The starting design is a nanobody that sits against a green algal peptidylprolyl isomerase using all three CDRs. Every structure and every verdict on binding here is computed, not measured.

Target: MAPAPLVDITLLVAGNGKYYPKDGETVAVHYIMRRQDGTIIDNSYERAKPFTFGVSLGDVLPGWNEVVKQMSVGDKAECVLPPNLMYSAKGLPGLIEPNMNIHLEVELVSIQTSADTDQGNDKRRRNR

Starting nanobody: EVQLVESGGGLVQAGGSLRLSCVASGIKNLPLHMAWYRQPPGNERDWVATILLDSATYADSVKGRFTVSRDNAKNTLYLQMNSLEPEDTATYYCWDIRYEIWGQGTLVTVSS

Co-folded model of the target and the binder:
């Protein structure tokens, strides 16, 4: 049984409901990160390039892992990330004030799974 | 362990340019929330620029002259410094919020 999530998400668009990221997998996301007043801090859609990171590998601040692990491929969700999972009392100078909640809209675009890769490659190699 | 190593500092005449590098090691991907600071001789460390993923912001004193960028394939953060002024003389540090770590710094001296 999984522990209760640290961050609640609100699903905006339902994806496949089947493939959820696991620790160690690489995900690709699109996102809009906003301040509490709704102003945009960063928007990956303007770059037309998904942001990729390894889940629970220390690549990103903890809030990202808490959110994406609740999402299936194709989901679009929104959430409010508390400072203890993001920028804490330090903030990020010039962009994020100390102790600010971060409003995140996130779309899980894809997961690179080792099971799919290993299945295909290993079957062809394993019997030689 | 995660380490940040700055390089590219040196002596340059006013009006000149330098490109600083900050190489991250001990991780697979460049830390996403990084900043450049500088410490002028005998002064406190001042904020210079911040990068959040691909968005950047700058202190007023360097806007239009300095540009932050990164190369994820090389795990490297860059600070391009143009139109350098003697007031830009400082040791420059990169900083990562996630690991709360600093590099050793790289000295930039801008002569008249």
């Amino acid at each position: 049984m999984a522990p209760a999530p640290l961050v609640d998400i609100t699903l905006l668009v339902a994806g496949n409901g089947k493939y959820y990221p696991k620790d160690g997998e690489t995900v690709a996301v699109h996102y809009i990160m906003r301040r509490q007043d709704g102003t945009i801090i960063d928007n990956s859609y303007e770059r037309a390039k998904p942001f990729t990171f390894g889940v629970s590998l220390g690549d990103v601040l903890p809030g990202w892992n808490e959110v994406v692990k609740q999402m299936s491929v194709g989901d679009k969700a929104e959430c409010v990330l508390p400072p203890n999972l993001m920028y804490s009392a330090k903030g990020l100078p010039g962009l994020i004030e100390p102790n600010m909640n971060i409003h995140l809209e996130v779309e899980l675009v894809s997961i690179q799974t080792s099971a799919d890769t290993d299945q295909g490659n290993d079957k062809r190699r394993r019997n030689r | 362990e995660v380490q940040l190593v700055e390089s590219g500092g040196g002596l340059v005449q006013a009006g000149g340019s330098l490109r600083l590098s900050c190489v991250a090691s001990g991780i697979k991907n460049l830390p996403l929330h990084m900043a450049w600071y500088r410490q002028p001789p005998g002064n406190e460390r001042d904020w210079v620029a911040t990068i959040l993923l691909d968005s950047a912001t700058y202190a007023d004193s360097v806007k239009g002259r300095f540009t932050v960028s990164r190369d994820n394939a090389k795990n490297t953060l860059y600070l391009q410094m143009n139109s350098l002024e003697p007031e830009d003389t400082a040791t420059y540090y990169c900083w990562d919020i996630r690991y709360e770590i600093w590099g050793q710094g790289t000295l930039v001296t801008v002569s008249s």

Numbering runs sequentially along each chain, not by an antibody scheme. In CDR1, N29 hydrogen-bonds to target D59, L32 rests on target F51, and H33 meets target L61 and Y87. CDR2 stretches from target Y31 and D42 to the target's L92–L95 loop, where framework W47 joins it. In CDR3, I97 touches target Y87, R98 lies along target G58–L61, and E100 forms a salt bridge with target K90. All mutations are in the binder, each variant is built on the current lead, and only improvements carry forward.

The first variant combines I51L, L52I, D54E and I97V. I51 has no steady contact, L52 touches target D42, Y87, L92 and L95, D54 touches target R47, and I97 meets target Y87. The predicted effect on binding is unfavorable. No reliable pose emerges, so contacts cannot explain why these conservative swaps hurt.

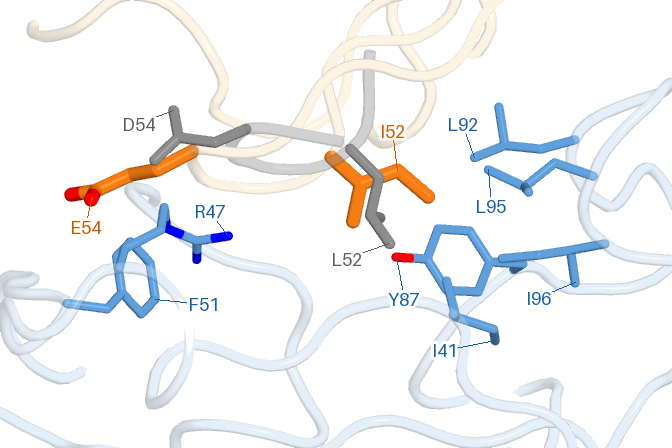
L52I and D54E, with old side chains in gray, new ones in orange, and target residues including R47, Y87 and L95 in blue. In every panel, a dashed line is a polar contact in that particular model; the description keeps to bonds found in a majority of the models.

Next come T50V, L52Y, L53P and R98K. Alongside L52, L53 lies on target Y31 and F51, while T50 and R98 both hydrogen-bond to the target backbone. This set underperforms the current lead in the prediction, and its placement is uncertain. Losing a hydroxyl, losing a guanidinium or reshaping CDR2 could each contribute.

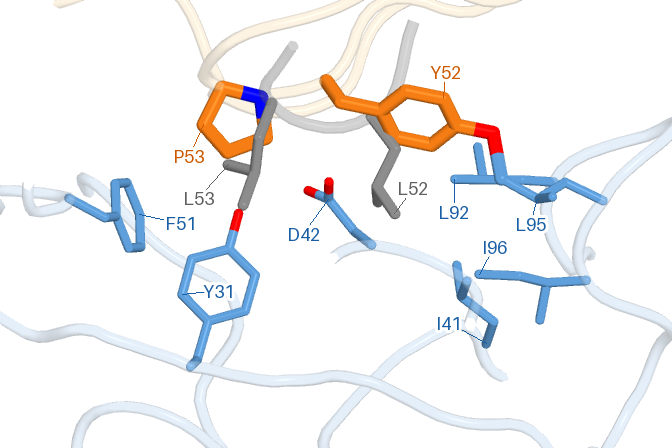
L52Y and L53P near target Y31, D42, F51 and L95.

K28E, S55P, I97K and Y99N replace a serine bonded to target D42, an isoleucine on target Y87, and two residues that graze target L57 and G58. The variant is predicted to engage less strongly than the current lead. There is no dependable pose to inspect, though a charge replacing a hydrophobic contact and a proline in CDR2 are both suspects.

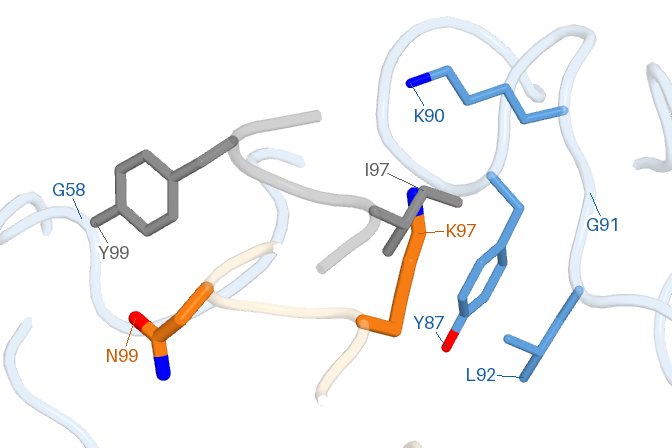
I97K and Y99N with target G58, Y87 and K90.

S55R alone replaces the serine that hydrogen-bonds to target D42. Applied to the current lead, it is modelled as neutral. Arginine leans on target D42 without forming a salt bridge, while binder L52 loses that aspartate and binder R98 loses a hydrogen bond. The serine's bond appears dispensable.

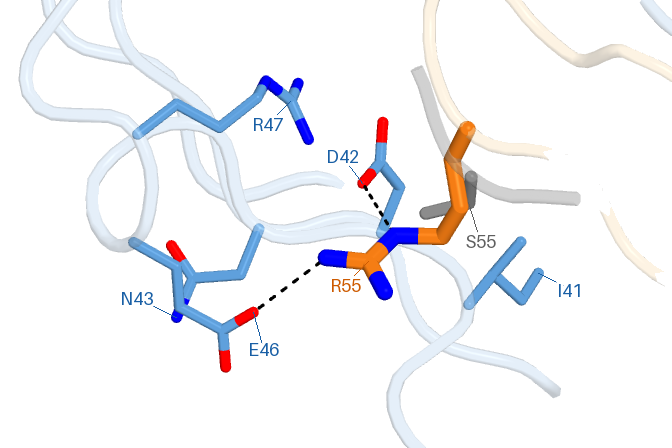
S55R beside target D42, E46 and R47.

L52I now comes by itself, changing the leucine that touches target D42, Y87, L92 and L95. The computed verdict is unfavorable, and the pose becomes uncertain. Hydrophobicity hardly changes, so shape is the likelier cause: isoleucine branches next to the backbone, where room may be limited.

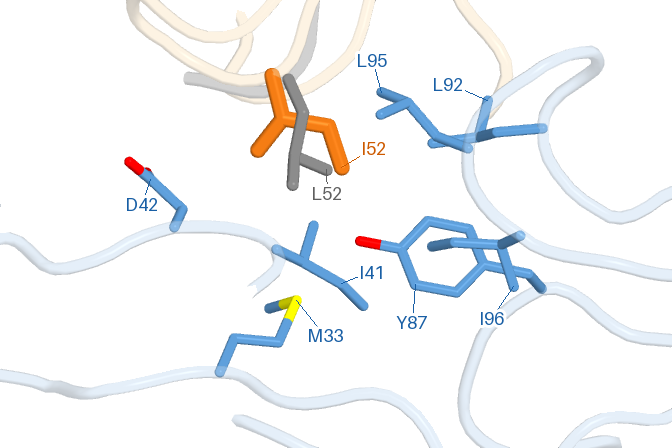
L52I among target D42, Y87, L92 and L95.

D54Q removes the negative charge resting against target R47. In predicted binding, it matches the current lead. Glutamine keeps that contact and adds a hydrogen bond from its backbone to target D42, suggesting that an acid is not required here.

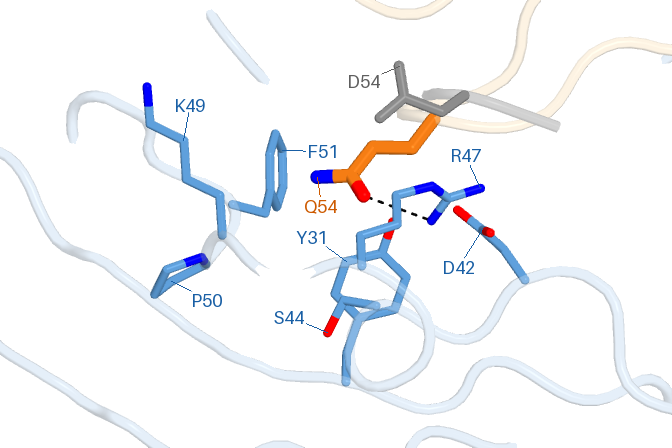
D54Q with target D42, R47 and F51.

N29S, L52E, L53S and R98K alter both residues bonded to target D59 and both CDR2 leucines lying on the target's hydrophobic side chains. This variant is expected to bind less strongly than the current lead. It cannot be placed with confidence, but an acid near target D42 and lost packing on target F51 are plausible costs.

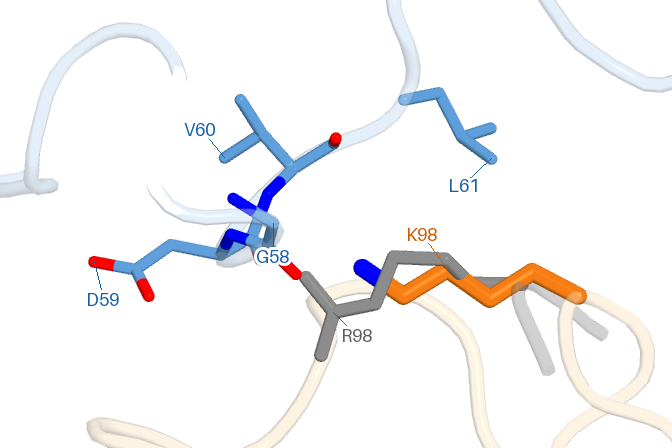
R98K near target G58, D59, V60 and L61, with the variant laid onto the earlier design's pose.

N29R replaces the asparagine that hydrogen-bonds to target D59. The prediction is that it favors binding, and it becomes the current lead. Arginine lies against target D59 and forms a salt bridge. In this pose, a charged partner probably suits that loop aspartate better than a neutral amide does.

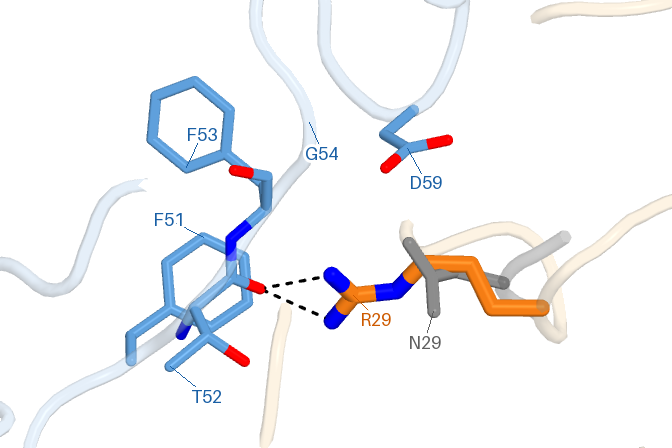
N29R with target F53, G54 and D59.

H33L changes a histidine that now touches target L61, Y87 and L92 and hydrogen-bonds to the tyrosine. The predicted effect is strongly unfavorable, leaving no trustworthy pose. Although the surroundings are largely hydrophobic, leucine presumably cannot reproduce the flat shape or polar edge of the ring.

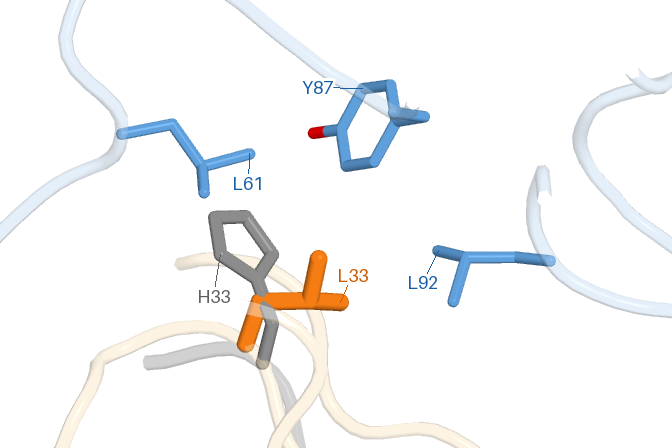
H33L among target L61, Y87 and L92.

Y99D puts an acid in place of a tyrosine that only brushes target G58. It comes out level with the current lead in the prediction. Aspartate finds no lasting partner, and packing shifts around binder L52 and I97. The position seems peripheral.

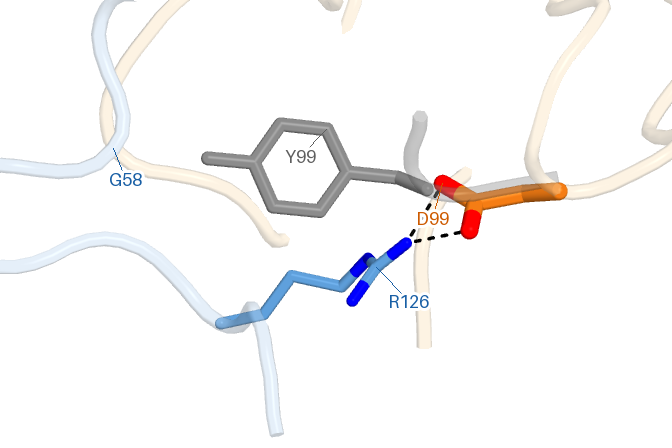
Y99D with target G58 and R126.

L32Y enlarges a leucine that sits on target F51 and V60. This variant is predicted to engage more strongly than the current lead, and replaces it. Tyrosine keeps target F51 and reaches target D59, with which it shares a backbone-to-backbone hydrogen bond. Binder R29 gains target L57, while binder H33 trades target Y87 and L92 for V60. The ring may seat CDR1 better, enough to offset the histidine's lost hydrogen bond.

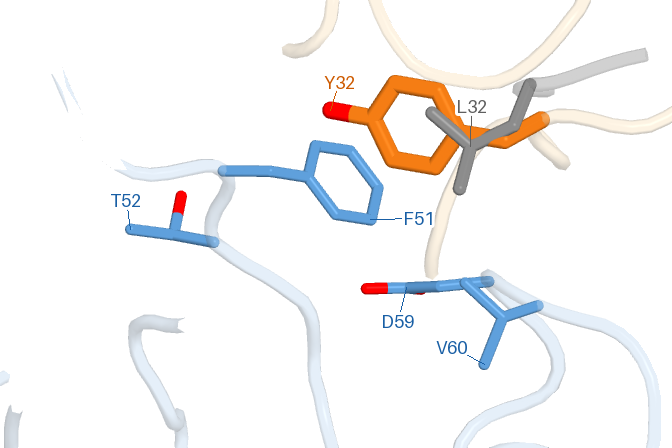
L32Y against target F51, T52, D59 and V60.

L52S, L53I, D54G and T57A rework CDR2. At this point L52 touches target D42 and L95, L53 meets target Y31, F51 and W64, D54 touches target F51, and T57 grazes target L95. Together they favor modelled binding, and all four join the current lead.

Binder I53 keeps the three aromatics, A57 settles on target G94 and L95, and binder S52 and G54 make only glancing contact. Binder H33 regains its bond to target Y87, and binder Y32 bonds to the backbone of target T52. Smaller side chains may let the loops fit more closely, but no single mutation can take the credit.

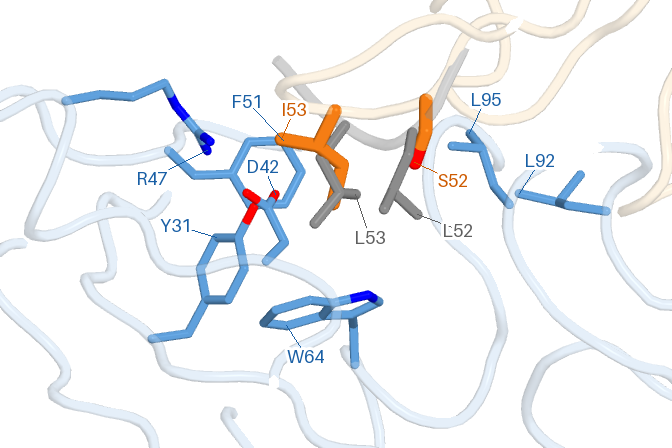
L53I and L52S with target Y31, F51, W64 and L95.

Another variant carries R29Y, P31E, Y32L and Y99N. R29 bonds to target T26 and D59, Y32 bonds to the target backbone at T52 and D59, and P31 and Y99 skim the surface. The computed effect is unfavorable. Y29 bonds to the backbone of target T52 but offers no salt bridge, L32 only rests on target F51 and V60, and E31 and N99 have no stable partners. Undoing two earlier gains probably accounts for some of the loss.

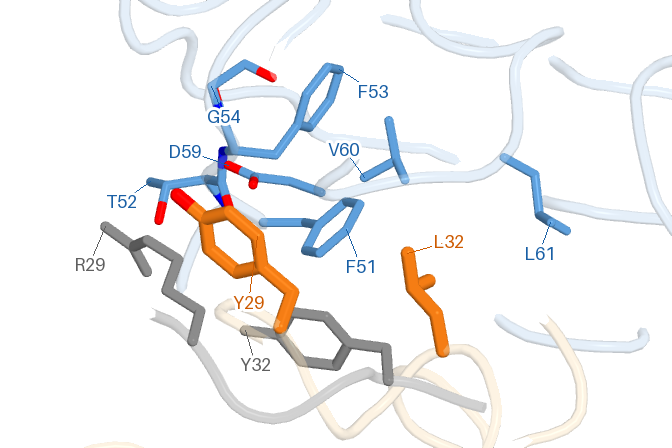
R29Y and Y32L near target F51, T52 and D59, with the old binder laid onto the new pose.

K28R changes a lysine in faint contact with target L57. Its predicted binding matches that of the current lead. R28 lies on target L57 and forms a salt bridge with target D59, but binder R29 and Y32 each lose a hydrogen bond. The gains and losses may simply cancel.

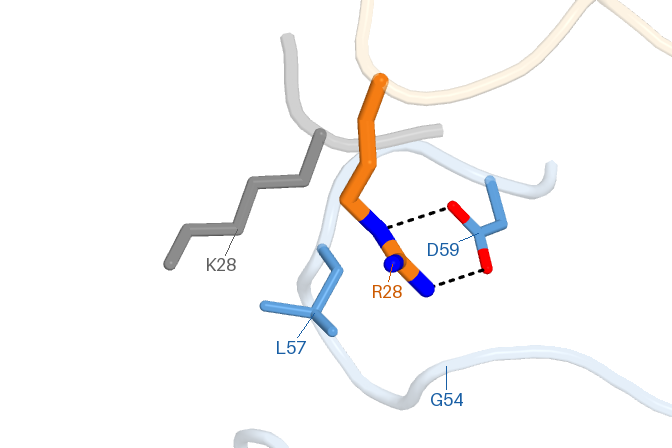
K28R beside target G54, L57 and D59.

L30I alters a leucine that scarcely reaches target D59. The variant is expected to hold the target less strongly than the current lead. I30 makes no consistent contact, binder R29 loses target G54, and CDR2 gains contacts. These changes do not clearly explain the drop, which might reflect the shape of CDR1.

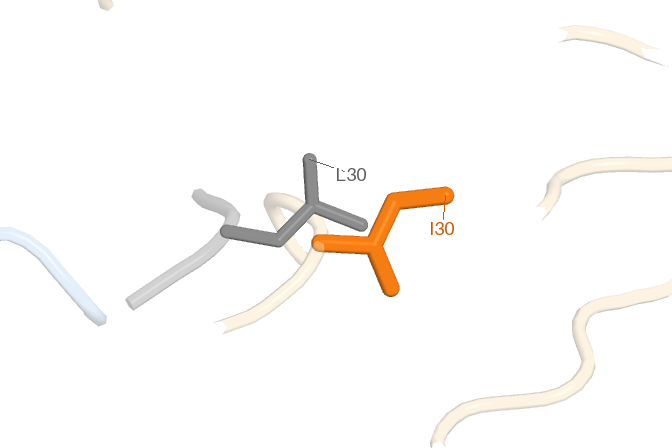
L30I, with no target residue close enough to be drawn.

R29I removes the arginine that touches target G54 and L57 and bonds to target T26 and D59. Applied to the current lead, it is predicted to be neutral. I29 has no steady partner and the pose shifts: binder L30 takes up target F51, while binder Y32 moves to target I41 and D42. The new arrangement apparently compensates, so the salt bridge's value seems to depend on the pose.

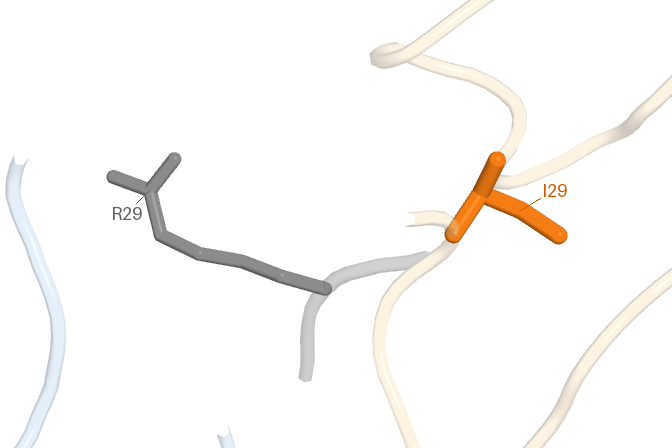
R29I, with the old binder laid onto the new pose and no target residue near enough to show.

Y99W enlarges the ring that grazes target G58. No effect on binding is predicted. Tryptophan makes the same marginal contact, while binder E100 gains a salt bridge to target K90 and binder R98 loses target P62. Extra bulk seems to find little to grip here.

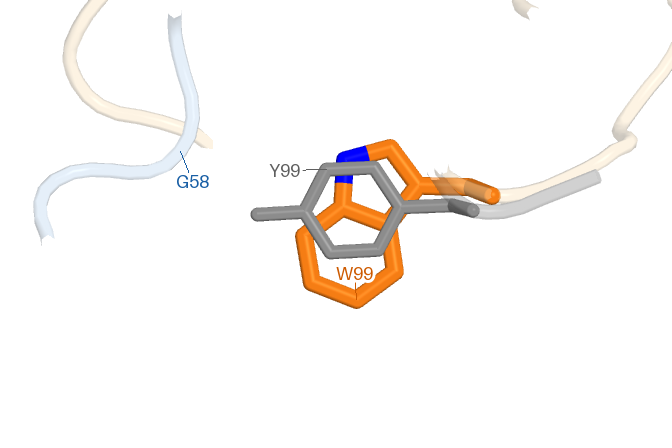
Y99W near target G58.

L30I, T50M, A56I and I97F come together. T50 touches target L92 and bonds to the backbone of target P93, I97 sits on target Y87 and L92, and L30 and A56 make only light contact. The set falls far below the current lead in the prediction. M50 touches target L92 and L95 without the hydrogen bond, F97 leaves target Y87 for K90 and P93, and binder A57 loses target L95. Crowding at this target loop is plausible, though L30I already carries a cost alone.

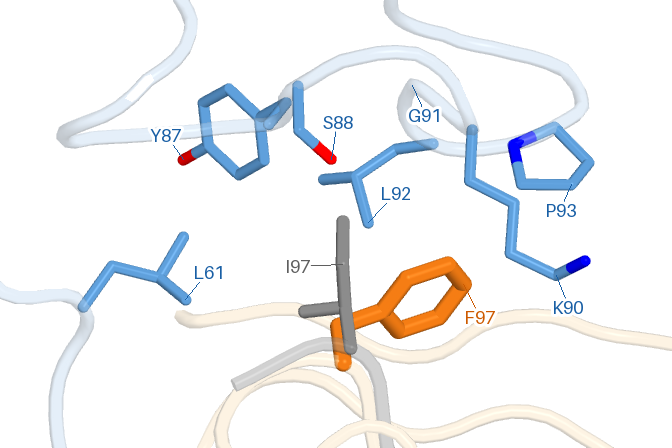
I97F with target Y87, K90, L92 and P93.

T50G strips away the side chain that meets target L92 and bonds to the backbone of target P93. The variant is predicted to bind less strongly than the current lead. Glycine only brushes target L95, so the lost packing and hydrogen bond are the likely cause, perhaps along with added flexibility.

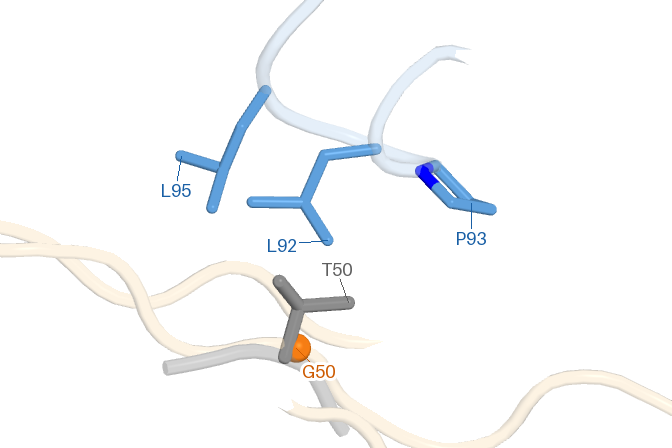
T50G beside target L92, P93 and L95.

The best design overall carries N29R, L32Y, L52S, L53I, D54G and T57A. Its interface is modelled with confidence, and its predicted binding is far better than that of the start.

Final nanobody: EVQLVESGGGLVQAGGSLRLSCVASGIKRLPYHMAWYRQPPGNERDWVATISIGSAAYADSVKGRFTVSRDNAKNTLYLQMNSLEPEDTATYYCWDIRYEIWGQGTLVTVSS

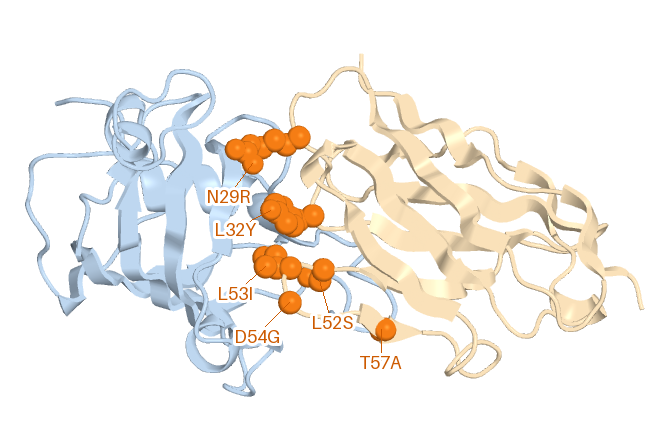
The whole final complex, with the target in pale blue, the binder in pale orange, and side chains that differ from the start as orange spheres.

Against this target, the predictions favor a CDR1 that combines packing with polar bonds: tyrosine at binder position 32 for target F51 and the nearby backbone, and histidine at 33 for target L61, Y87 and L92. Arginine at 29 suits target D59, although isoleucine does as well in a shifted pose. The target's Y31, F51 and W64 take an aliphatic side chain at binder 53. Its Y87–L95 stretch is covered by binder W47, a hydrogen-bonding threonine at 50, a small residue at 57 and isoleucine at 97, while binder R98 rests on target L61 and P62. Small residues at binder 52, 54 and 57 are supported only as part of a group, and single swaps at 28, 55 and 99 make little difference.

The predictions argue against leucine at binder 33, glycine at 50, and isoleucine at 30 or 52, however conservative that last swap looks. More tentatively, since the evidence comes from combined mutations, they also disfavor prolines in CDR2 and added bulk against the target's L92–L95 loop.